# Reading a minibinder interface on a dUTPase

A phenylalanine on a short helix marks this site on deoxyuridine 5'-triphosphate nucleotidohydrolase (dUTPase) from Rhizobium etli. Facing it is a helical minibinder of 81 residues.

Target sequence: MTIHHDTPPTLNLIRLANGEGLDLPAYESKGAAGMDLRAAVDGDAPLTLAPGERALLPTGFIFEIPEGFEGQVRPRSGLAFKHGITCLNSPGTVDSDYRGEVKVLLANLGEEAFVIERGMRIAQMVIAPVTQARVTEIAAASETARGAGGFGSTGV

Starting binder: GTETLDRYSDEELRNLVIVVADLLAAAMDGGAPEDPQNREMLLQLVEVNLAAIDRFPQPEFDEKRRAAEAARRELEEKARQ

In silico complex, binder last:
């Protein structure tokens, strides 16, 4: 395996019909960890999310995530802190072999209704490397300065 | 409202606990925010998180409960300054 130092992975997006006219997800700033995901709801049918409600929202895209990486759907901090809107997607990941539309499970944890319109930025996608460990079985643990009684099995 | 959590499945409530705990940790990095509106929303999120945690038997979320309670104390103390 050749590691391309300083070369970011390529993320291929496939636009679905419900994503026609939406901007591609993009990083908002040079230092941003995630790219914005936009609601691909019908422009004629904004969704009102009442307090305590949740809804599964389409984003209009399939993400072809490169091998060795995963996608993480995270809340947008502005929506969370101003409106109590967060996402309840599984703590799991969007795996590199997933080929369905990325969807966002939004929840309104605030006290006021929130209206979701087409093209609104509702979440962020973070692309992060993943590491698969090589698993072996051993008969006894290697010795450490701590042994069995200390630092939470930091491993050696 | 915390009473609306009755509509959520156990899996959704577990995800809520985890996601809100992460949001609180990020928002409280470096201390309680100066903006009173941000503090008020964070207090609402703390209450929702604690209510969700209460739906599960101890000790499943004890660490997250302690963190949410600590965040609440810090937010309330900042509001009095």
């Amino acid at each position: 395996m050749t590691i391309h130092h300083d070369t970011p992975p390529t993320l291929n997006l496939i636009r679905l019909a419900n994503g026609e006219g939406l901007d591609l997800p993009a990083y908002e700033s040079k230092g941003a960890a995630g790219m914005d995901l936009r609601a691909a709801v019908d422009g004629d049918a904004p969704l009102t999310l009442a307090p305590g409600e949740r809804a599964l929202l389409p984003t209009g895209f399939i993400f072809e995530i490169p091998e060795g990486f995963e996608g993480q759907v995270r809340p947008r901090s502005g929506l969370a802190f101003k409106h109590g809107i967060t996402c309840l997607n599984s703590p799991g990941t969007v795996d590199s072999d997933y080929r369905g539309e990325v969807k966002v499970l939004l929840a309104n944890l605030g006290e006021e209704a929130f209206v979701i319109e087409r093209g609104m930025r509702i979440a962020q996608m973070v692309i992060a490397p993943v590491t698969q460990a090589r698993v072996t079985e051993i008969a006894a643990a290697s010795e450490t300065a701590r042994g069995a009684g200390g630092f939470g099995s930091t491993g050696v | 409202g915390t009473e609306t959590l009755d509509r959520y499945s156990d899996e959704e409530l577990r995800n809520l606990v985890i996601v809100v705990a992460d949001l609180l940790a990020a928002a409280m990095d470096g201390g309680a925010p100066e903006d009173p509106q941000n503090r008020e929303m964070l207090l609402q999120l703390v209450e929702v998180n604690l209510a969700a945690i209460d739906r599960f038997p101890q000790p499943e979320f004890d660490e997250k409960r302690r963190a949410a309670e600590a965040a609440r104390r810090e937010l309330e103390e900042k509001a009095r300054q």

All structures and outcomes here come from computed predictions, with nothing measured. Each candidate is made from and compared with the current lead, initially the starting binder. Residues belong to the binder unless marked as the target's.

## Candidate 1

Q: Tyr8 hydrogen-bonds to the backbone of target Gly52, and Asn15 to that of target Leu88. With Y8H and N15L as the only differences, would predicted binding remain the same?

A: No, it falls sharply, and the model finds no reliable placement. Losing those backbone bonds may be responsible, though neither mutation is tested alone.

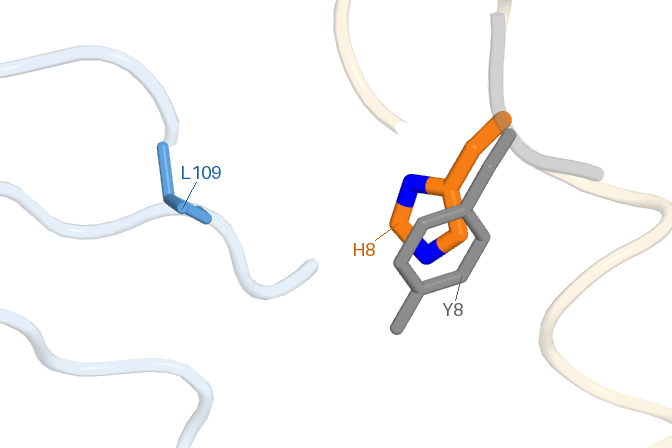
Y8H near target Leu109, with the old binder overlaid on the new pose, the old side chain gray, the new one orange and target residues blue. Throughout, dashed lines are the polar contacts of just the one model drawn; a bond that most other predictions lack is treated as absent in the text.

## Candidate 2

Q: In helix 3, Met41 touches target Phe81, His83 and Gly84, while Leu45 touches target Leu109. How do M41T and L45M affect complex formation?

A: It is predicted to be favored, and this becomes the current lead. Thr41 hydrogen-bonds to the backbone of target Lys82, while flexible Met45 spans target Gly84 and Leu109. Either could explain the gain.

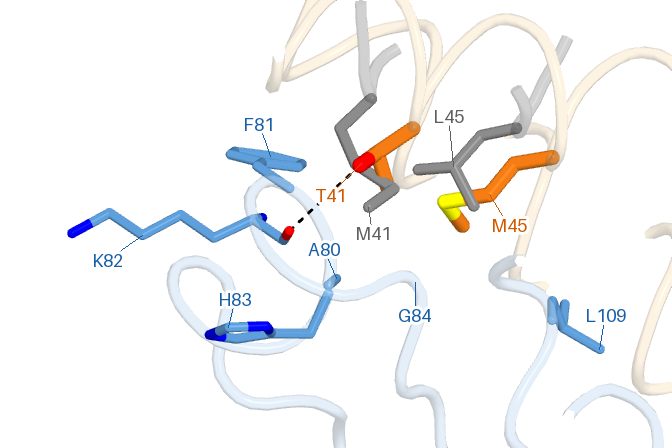
M41T and L45M with target Ala80 through Gly84 and Leu109.

## Candidate 3

Q: Ala26 and Asn38 graze target Phe81, and Met45 meets target Gly84 and Leu109. Are A26M, N38M and M45W a gain, loss or wash?

A: A predicted loss. Both new methionines touch target Phe81, and Trp45 hydrogen-bonds to the backbone of target Ala80, but Arg7 and Tyr8 lose their hydrogen bonds. Added bulk may shift the binder.

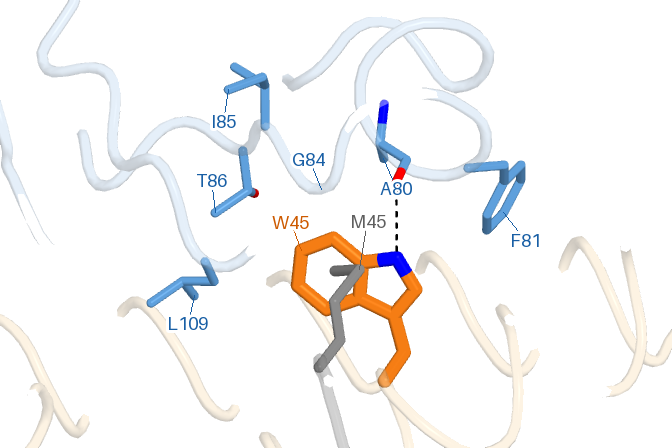
M45W with target Ala80, Phe81, Gly84, Thr86 and Leu109.

## Candidate 4

Q: Asn15 and Thr41 hydrogen-bond to the target backbone at Leu88 and Lys82, respectively. True or false: N15A with T41M strengthens predicted binding?

A: False; it is essentially unchanged. Ala15 rests on target Leu88, and Met41 regains its original contacts. Both hydrogen bonds appear dispensable.

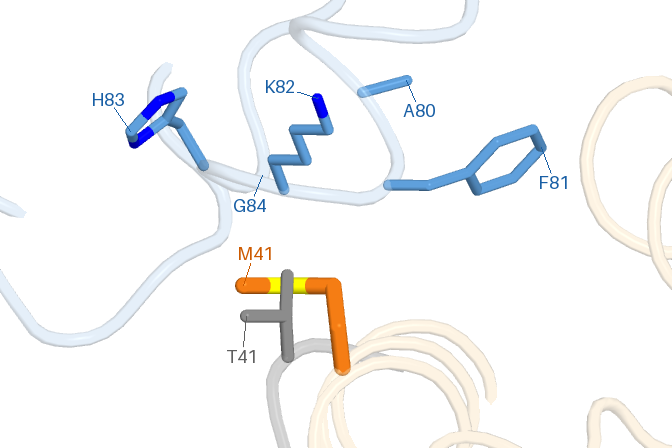
T41M with target Ala80 through Gly84.

## Candidate 5

Q: Thr4 in helix 1 touches target Gly52, and Asn38 grazes target Phe81 and Lys82. If the budget covers only improvements, does T4H with N38W qualify?

A: It doesn't; predicted binding is flat. His4 keeps the same neighbor, and Trp38 lies against target Phe81, apparently adding little.

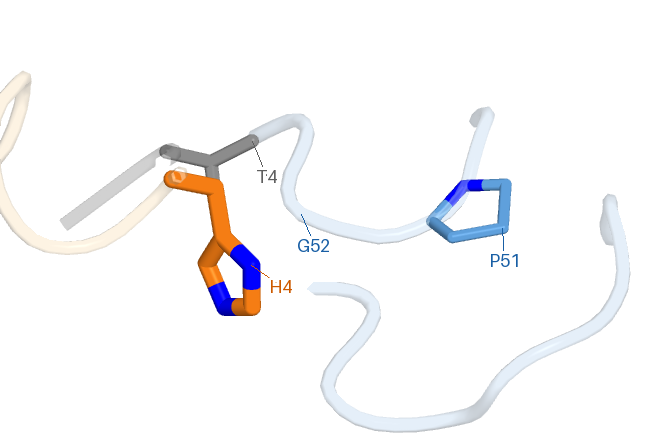
T4H with target Pro51 and Gly52.

## Candidate 6

Q: Asn38 skims target Phe81 and Lys82, while Gln44 meets target Gly110 and Glu111. Would predicted binding stay the same with N38W and Q44I?

A: No, it drops steeply, leaving no dependable pose. Trp38 is tolerated in candidate 5, so suspicion falls on Ile44, whose branching near the backbone may suit this helix position poorly.

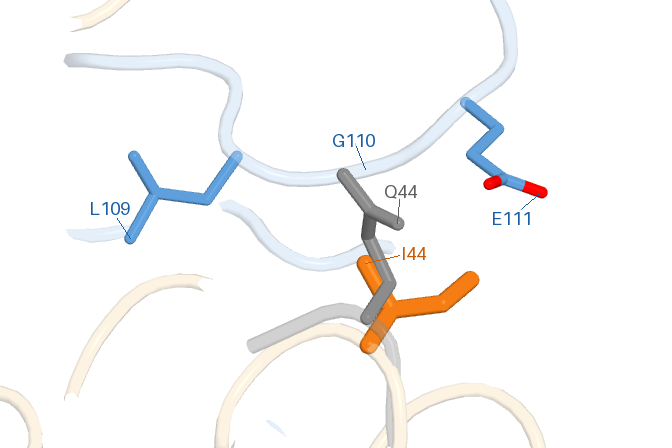
Q44I with target Leu109, Gly110 and Glu111.

## Candidate 7

Q: Ile18 in helix 2 touches target Pro91, and Met45 spans target Gly84 and Leu109. What do I18V and M45N do to complex formation?

A: It is predicted to be strongly disfavored, with no convincing docking. Short, polar asparagine probably covers this nonpolar patch badly, although Val18 may contribute.

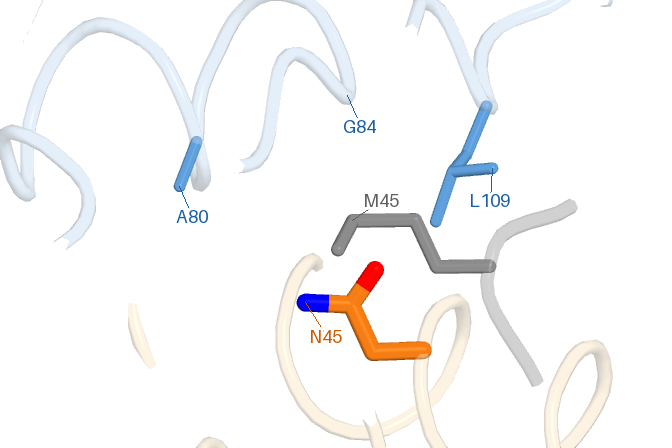
M45N with target Ala80, Gly84 and Leu109.

## Candidate 8

Q: Leu16 sits against target Leu88 and Leu109, and Glu40 lies near the like-charged target Glu111. Are L16W and E40R a gain, loss or wash?

A: A large predicted loss, without a trustworthy pose. Tryptophan may crowd the target's leucines, outweighing any relief of charge repulsion.

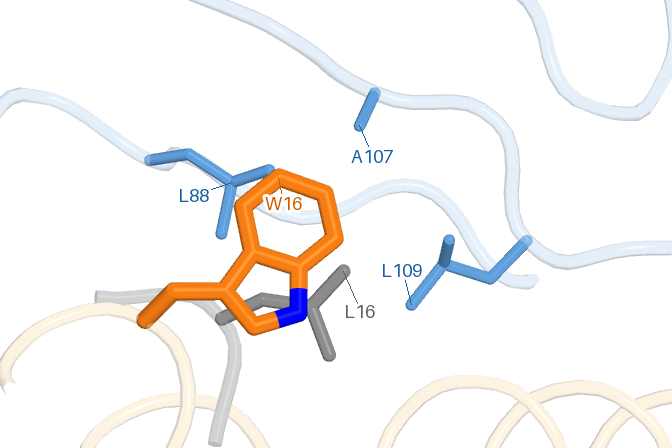
L16W with target Leu88, Ala107 and Leu109.

## Candidate 9

Q: Thr4 contacts target Gly52, and Gln44 contacts target Gly110 and Glu111. True or false: T4F with Q44R strengthens predicted binding?

A: True, it improves greatly, making this the current lead. Phe4 reaches target Leu109, and Arg44 hydrogen-bonds to that residue's backbone. Engaging this loop from two helices plausibly helps, though the contributions cannot be separated.

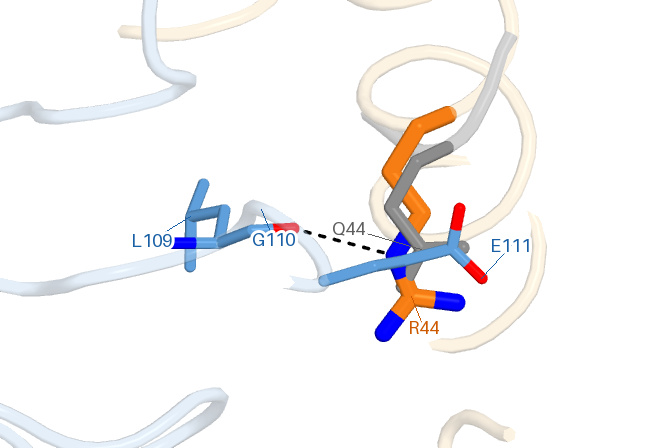
Q44R with target Leu109, Gly110 and Glu111.

## Candidate 10

Q: Leu16 touches target Leu88 and Leu109, and Ala27 touches target Phe81. Do L16M and A27V qualify as an improvement?

A: They don't; predicted binding is level. Both positions keep their partners, suggesting that modest nonpolar swaps fit here.

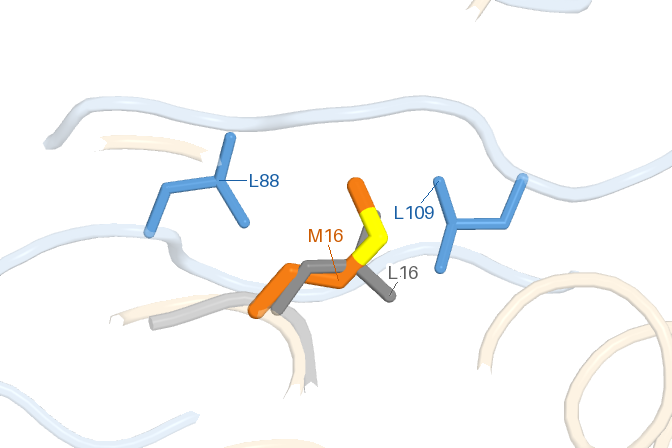
L16M with target Leu88 and Leu109.

## Candidate 11

Q: Asn15 hydrogen-bonds to the backbone of target Leu88, Ala26 has no stable contact, and Asn38 touches target Phe81. Would N15A, A26E and N38I leave predicted binding the same?

A: No, it rises slightly, and all three enter the current lead. Ala15 still touches target Leu88, Glu26 hydrogen-bonds to target Ser77, and Glu26 and Ile38 both meet target Phe81. Fuller coverage of that target helix may explain the edge.

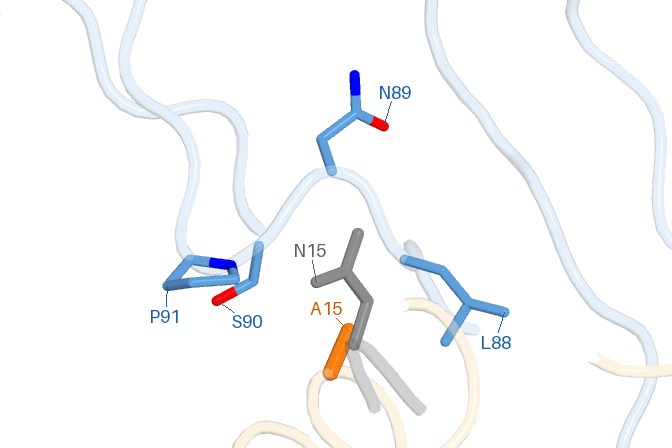
N15A with target Leu88 through Pro91.

## Candidate 12

Q: Thr41 now touches only target Phe81, and loop residue Pro59 brushes target Gly152. How do T41N and P59D affect complex formation?

A: It is predicted to be about the same. Asn41 hydrogen-bonds to the target backbone at Phe81 and Lys82, while Asp59 has no lasting contact. Ile38 and Leu42 lose contact with target Phe81, perhaps offsetting the new bonds.

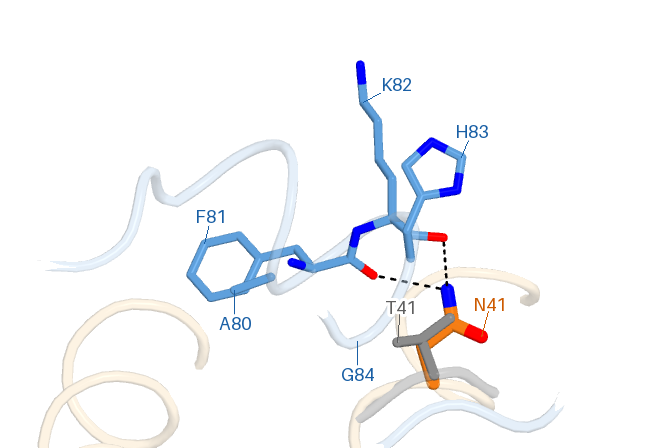
T41N with target Ala80 through Gly84.

## Candidate 13

Q: Val19 rests on target Pro75, and Thr41 on target Phe81. Are V19Q and T41Q a gain, loss or wash?

A: A predicted wash. Gln19 keeps its partner, and Gln41 extends to target His83 and Gly84. Ile38 and Leu42 again leave target Phe81, suggesting an even trade.

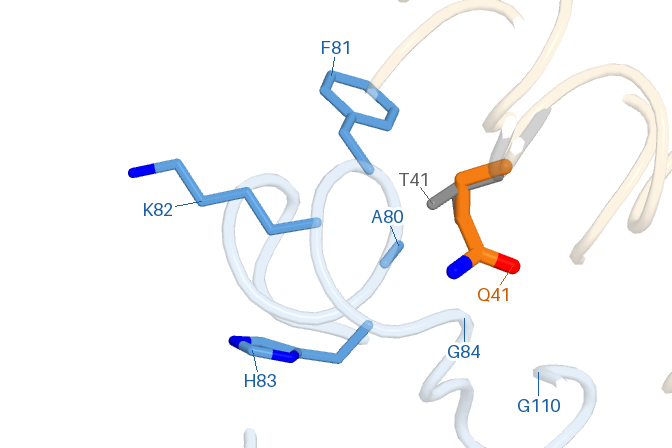
T41Q with target Ala80 through Gly84 and Gly110.

## Candidate 14

Q: Tyr8 engages target Gly52, Arg54 and Leu88, Ala15 touches target Leu88, and Ile38 touches target Phe81. True or false: Y8W, A15S and I38V strengthen predicted binding?

A: False; it hardly changes. Trp8 preserves the hydrogen bond to target Gly52, Ser15 bonds to target Ser90, and Val38 largely withdraws. Tryptophan seemingly stands in for tyrosine as a large ring with a hydrogen-bond donor.

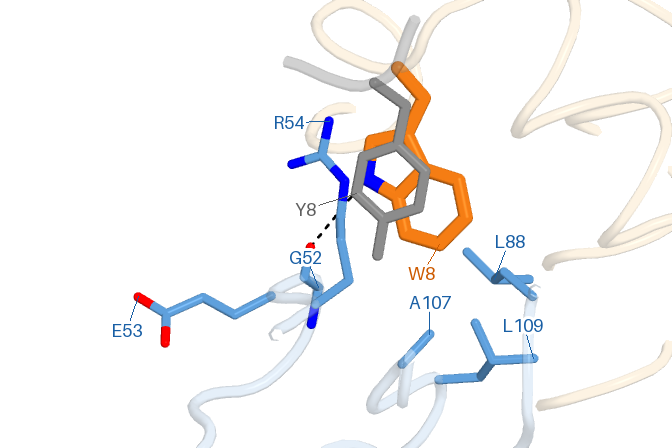
Y8W with target Gly52, Arg54, Leu88 and Ala107.

## Candidate 15

Q: Tyr8 bonds to target Gly52 and lies against target Arg54 and Leu88, while Thr41 meets target Phe81. Would Y8M with T41Q make a shortlist of improvements?

A: No; predicted binding goes down. Met8 retains only target Arg54, and Gln41 touches only target Gly84. Since candidate 13 tolerates Gln41, losing tyrosine's ring and hydrogen bond is the likelier cause.

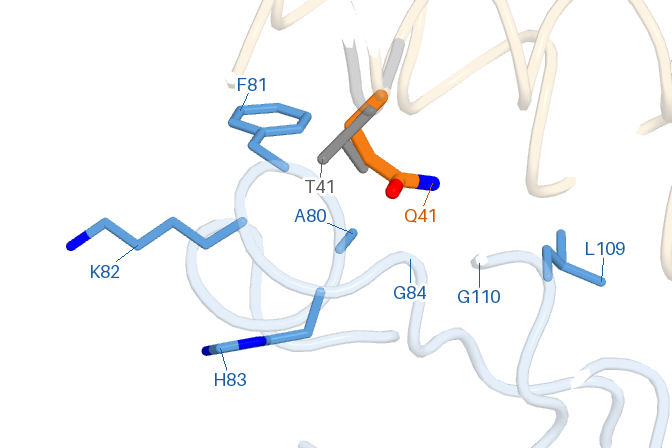
T41Q with target Ala80 through Gly84, Leu109 and Gly110.

## Candidate 16

Q: Phe4 touches target Gly52 and Leu109, Ala27 meets target Phe81, and Met45 meets target Gly84. Would predicted binding remain the same with F4S, A27W and M45K?

A: No, it decreases greatly, and the binder cannot be placed with confidence. Lost packing at position 4, crowding at 27 or a buried charge at 45 could each be responsible.

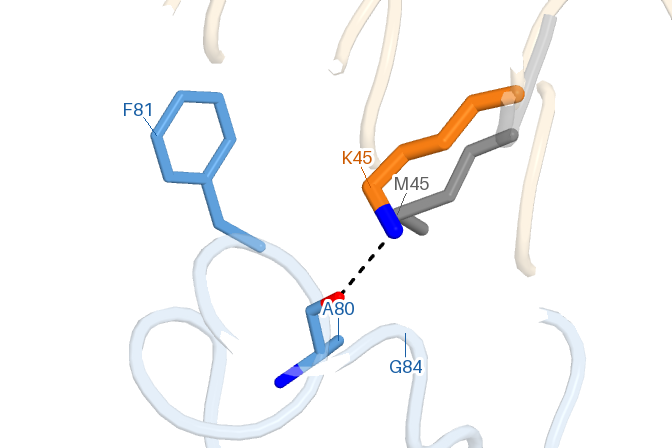
M45K with target Ala80, Phe81 and Gly84.

## Candidate 17

Q: Glu26 engages target Ser77 and Phe81, Pro59 brushes target Gly152, and Glu60 has no consistent partner. What do E26F, P59K and E60M do to complex formation?

A: They are predicted to leave it essentially unaffected. Phe26 touches target Phe81, while Lys59 and Met60 make no stable contact. The bond to target Ser77 appears optional.

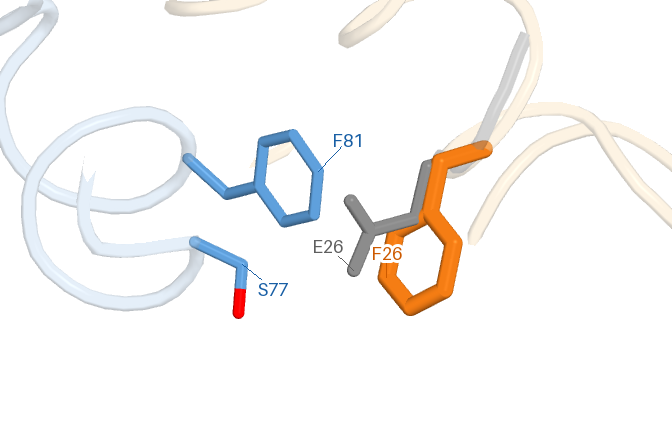
E26F with target Ser77 and Phe81.

## Candidate 18

Q: Ala15 touches target Leu88, while Glu26 contacts target Ser77 and Phe81. Are A15S and E26W a gain, loss or wash?

A: A slight predicted loss. Ser15 bonds to target Ser90, Trp26 keeps both neighbors without the hydrogen bond, and Leu42 leaves target Phe81. Tryptophan's bulk may be unhelpful, but similar contact changes are harmless elsewhere, so the cause is unclear.

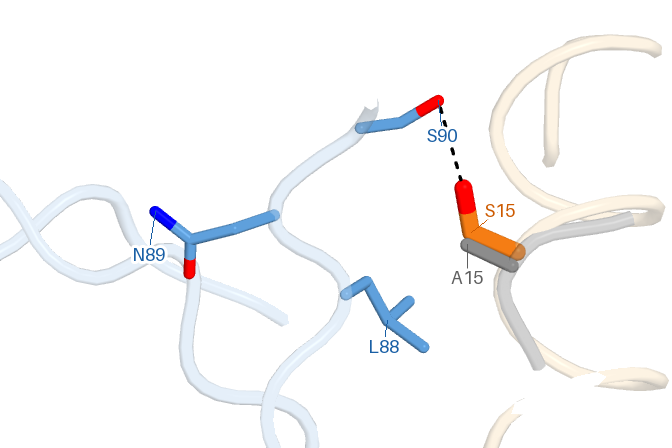
A15S with target Leu88, Asn89 and Ser90.

## Candidate 19

Q: Glu26 bonds to target Ser77, Arg44 bonds to the backbone of target Leu109, and Glu60 lacks a regular partner. Do E26M, R44Y and E60Q qualify as an improvement?

A: They don't; predicted binding is flat. Met26 touches target Phe81, Tyr44 lies along target Leu109 through Glu111, and Gln60 stays uninvolved. Tyrosine's packing may compensate for arginine's lost hydrogen bond.

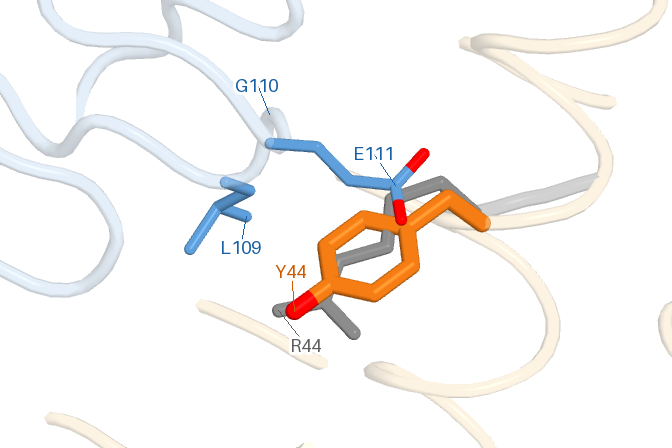
R44Y with target Leu109, Gly110 and Glu111.

## What the predictions favor

Candidate 11 is the best design overall and is predicted to bind far better than the start. It carries T4F, N15A, A26E, N38I, M41T, Q44R and L45M.

Final binder: GTEFLDRYSDEELRALVIVVADLLAEAMDGGAPEDPQIRETLLRMVEVNLAAIDRFPQPEFDEKRRAAEAARRELEEKARQ

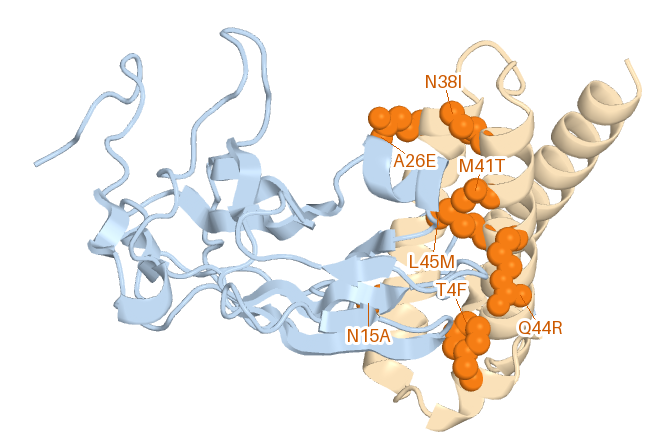
The final complex, with the target pale blue, the binder pale orange and side chains that differ from the start as orange spheres.

The predictions favor a mostly nonpolar face over two target regions. Phe4, Tyr8, Ala15, Leu16 and Val48 cover the patch formed by target Leu88 and Leu109. Leu23, Glu26, Ala27, Ile38, Thr41 and Leu42 surround target Phe81. Polar links complete the interface: Tyr8 and Arg44 bond to the target backbone, while Arg7's backbone and Glu12's charge engage target Arg54.

The favored side chains are a large aromatic hydrogen-bond donor at position 8, leucine or methionine at 16, a small nonpolar residue at 27 and methionine at 45. Phenylalanine at 4 with arginine at 44 gives the largest predicted gain, and tyrosine is also tolerated at 44. Position 15 can be small, while 26, 38 and 41 accept varied chemistry.

Because every mutation comes with others, the cautions are inferences. The predictions argue against histidine or methionine at 8, tryptophan at 16 or 27, isoleucine at 44, and polar, charged or very bulky residues at 45. They also give little reason to add contacts around target Phe81 at the expense of those already in place.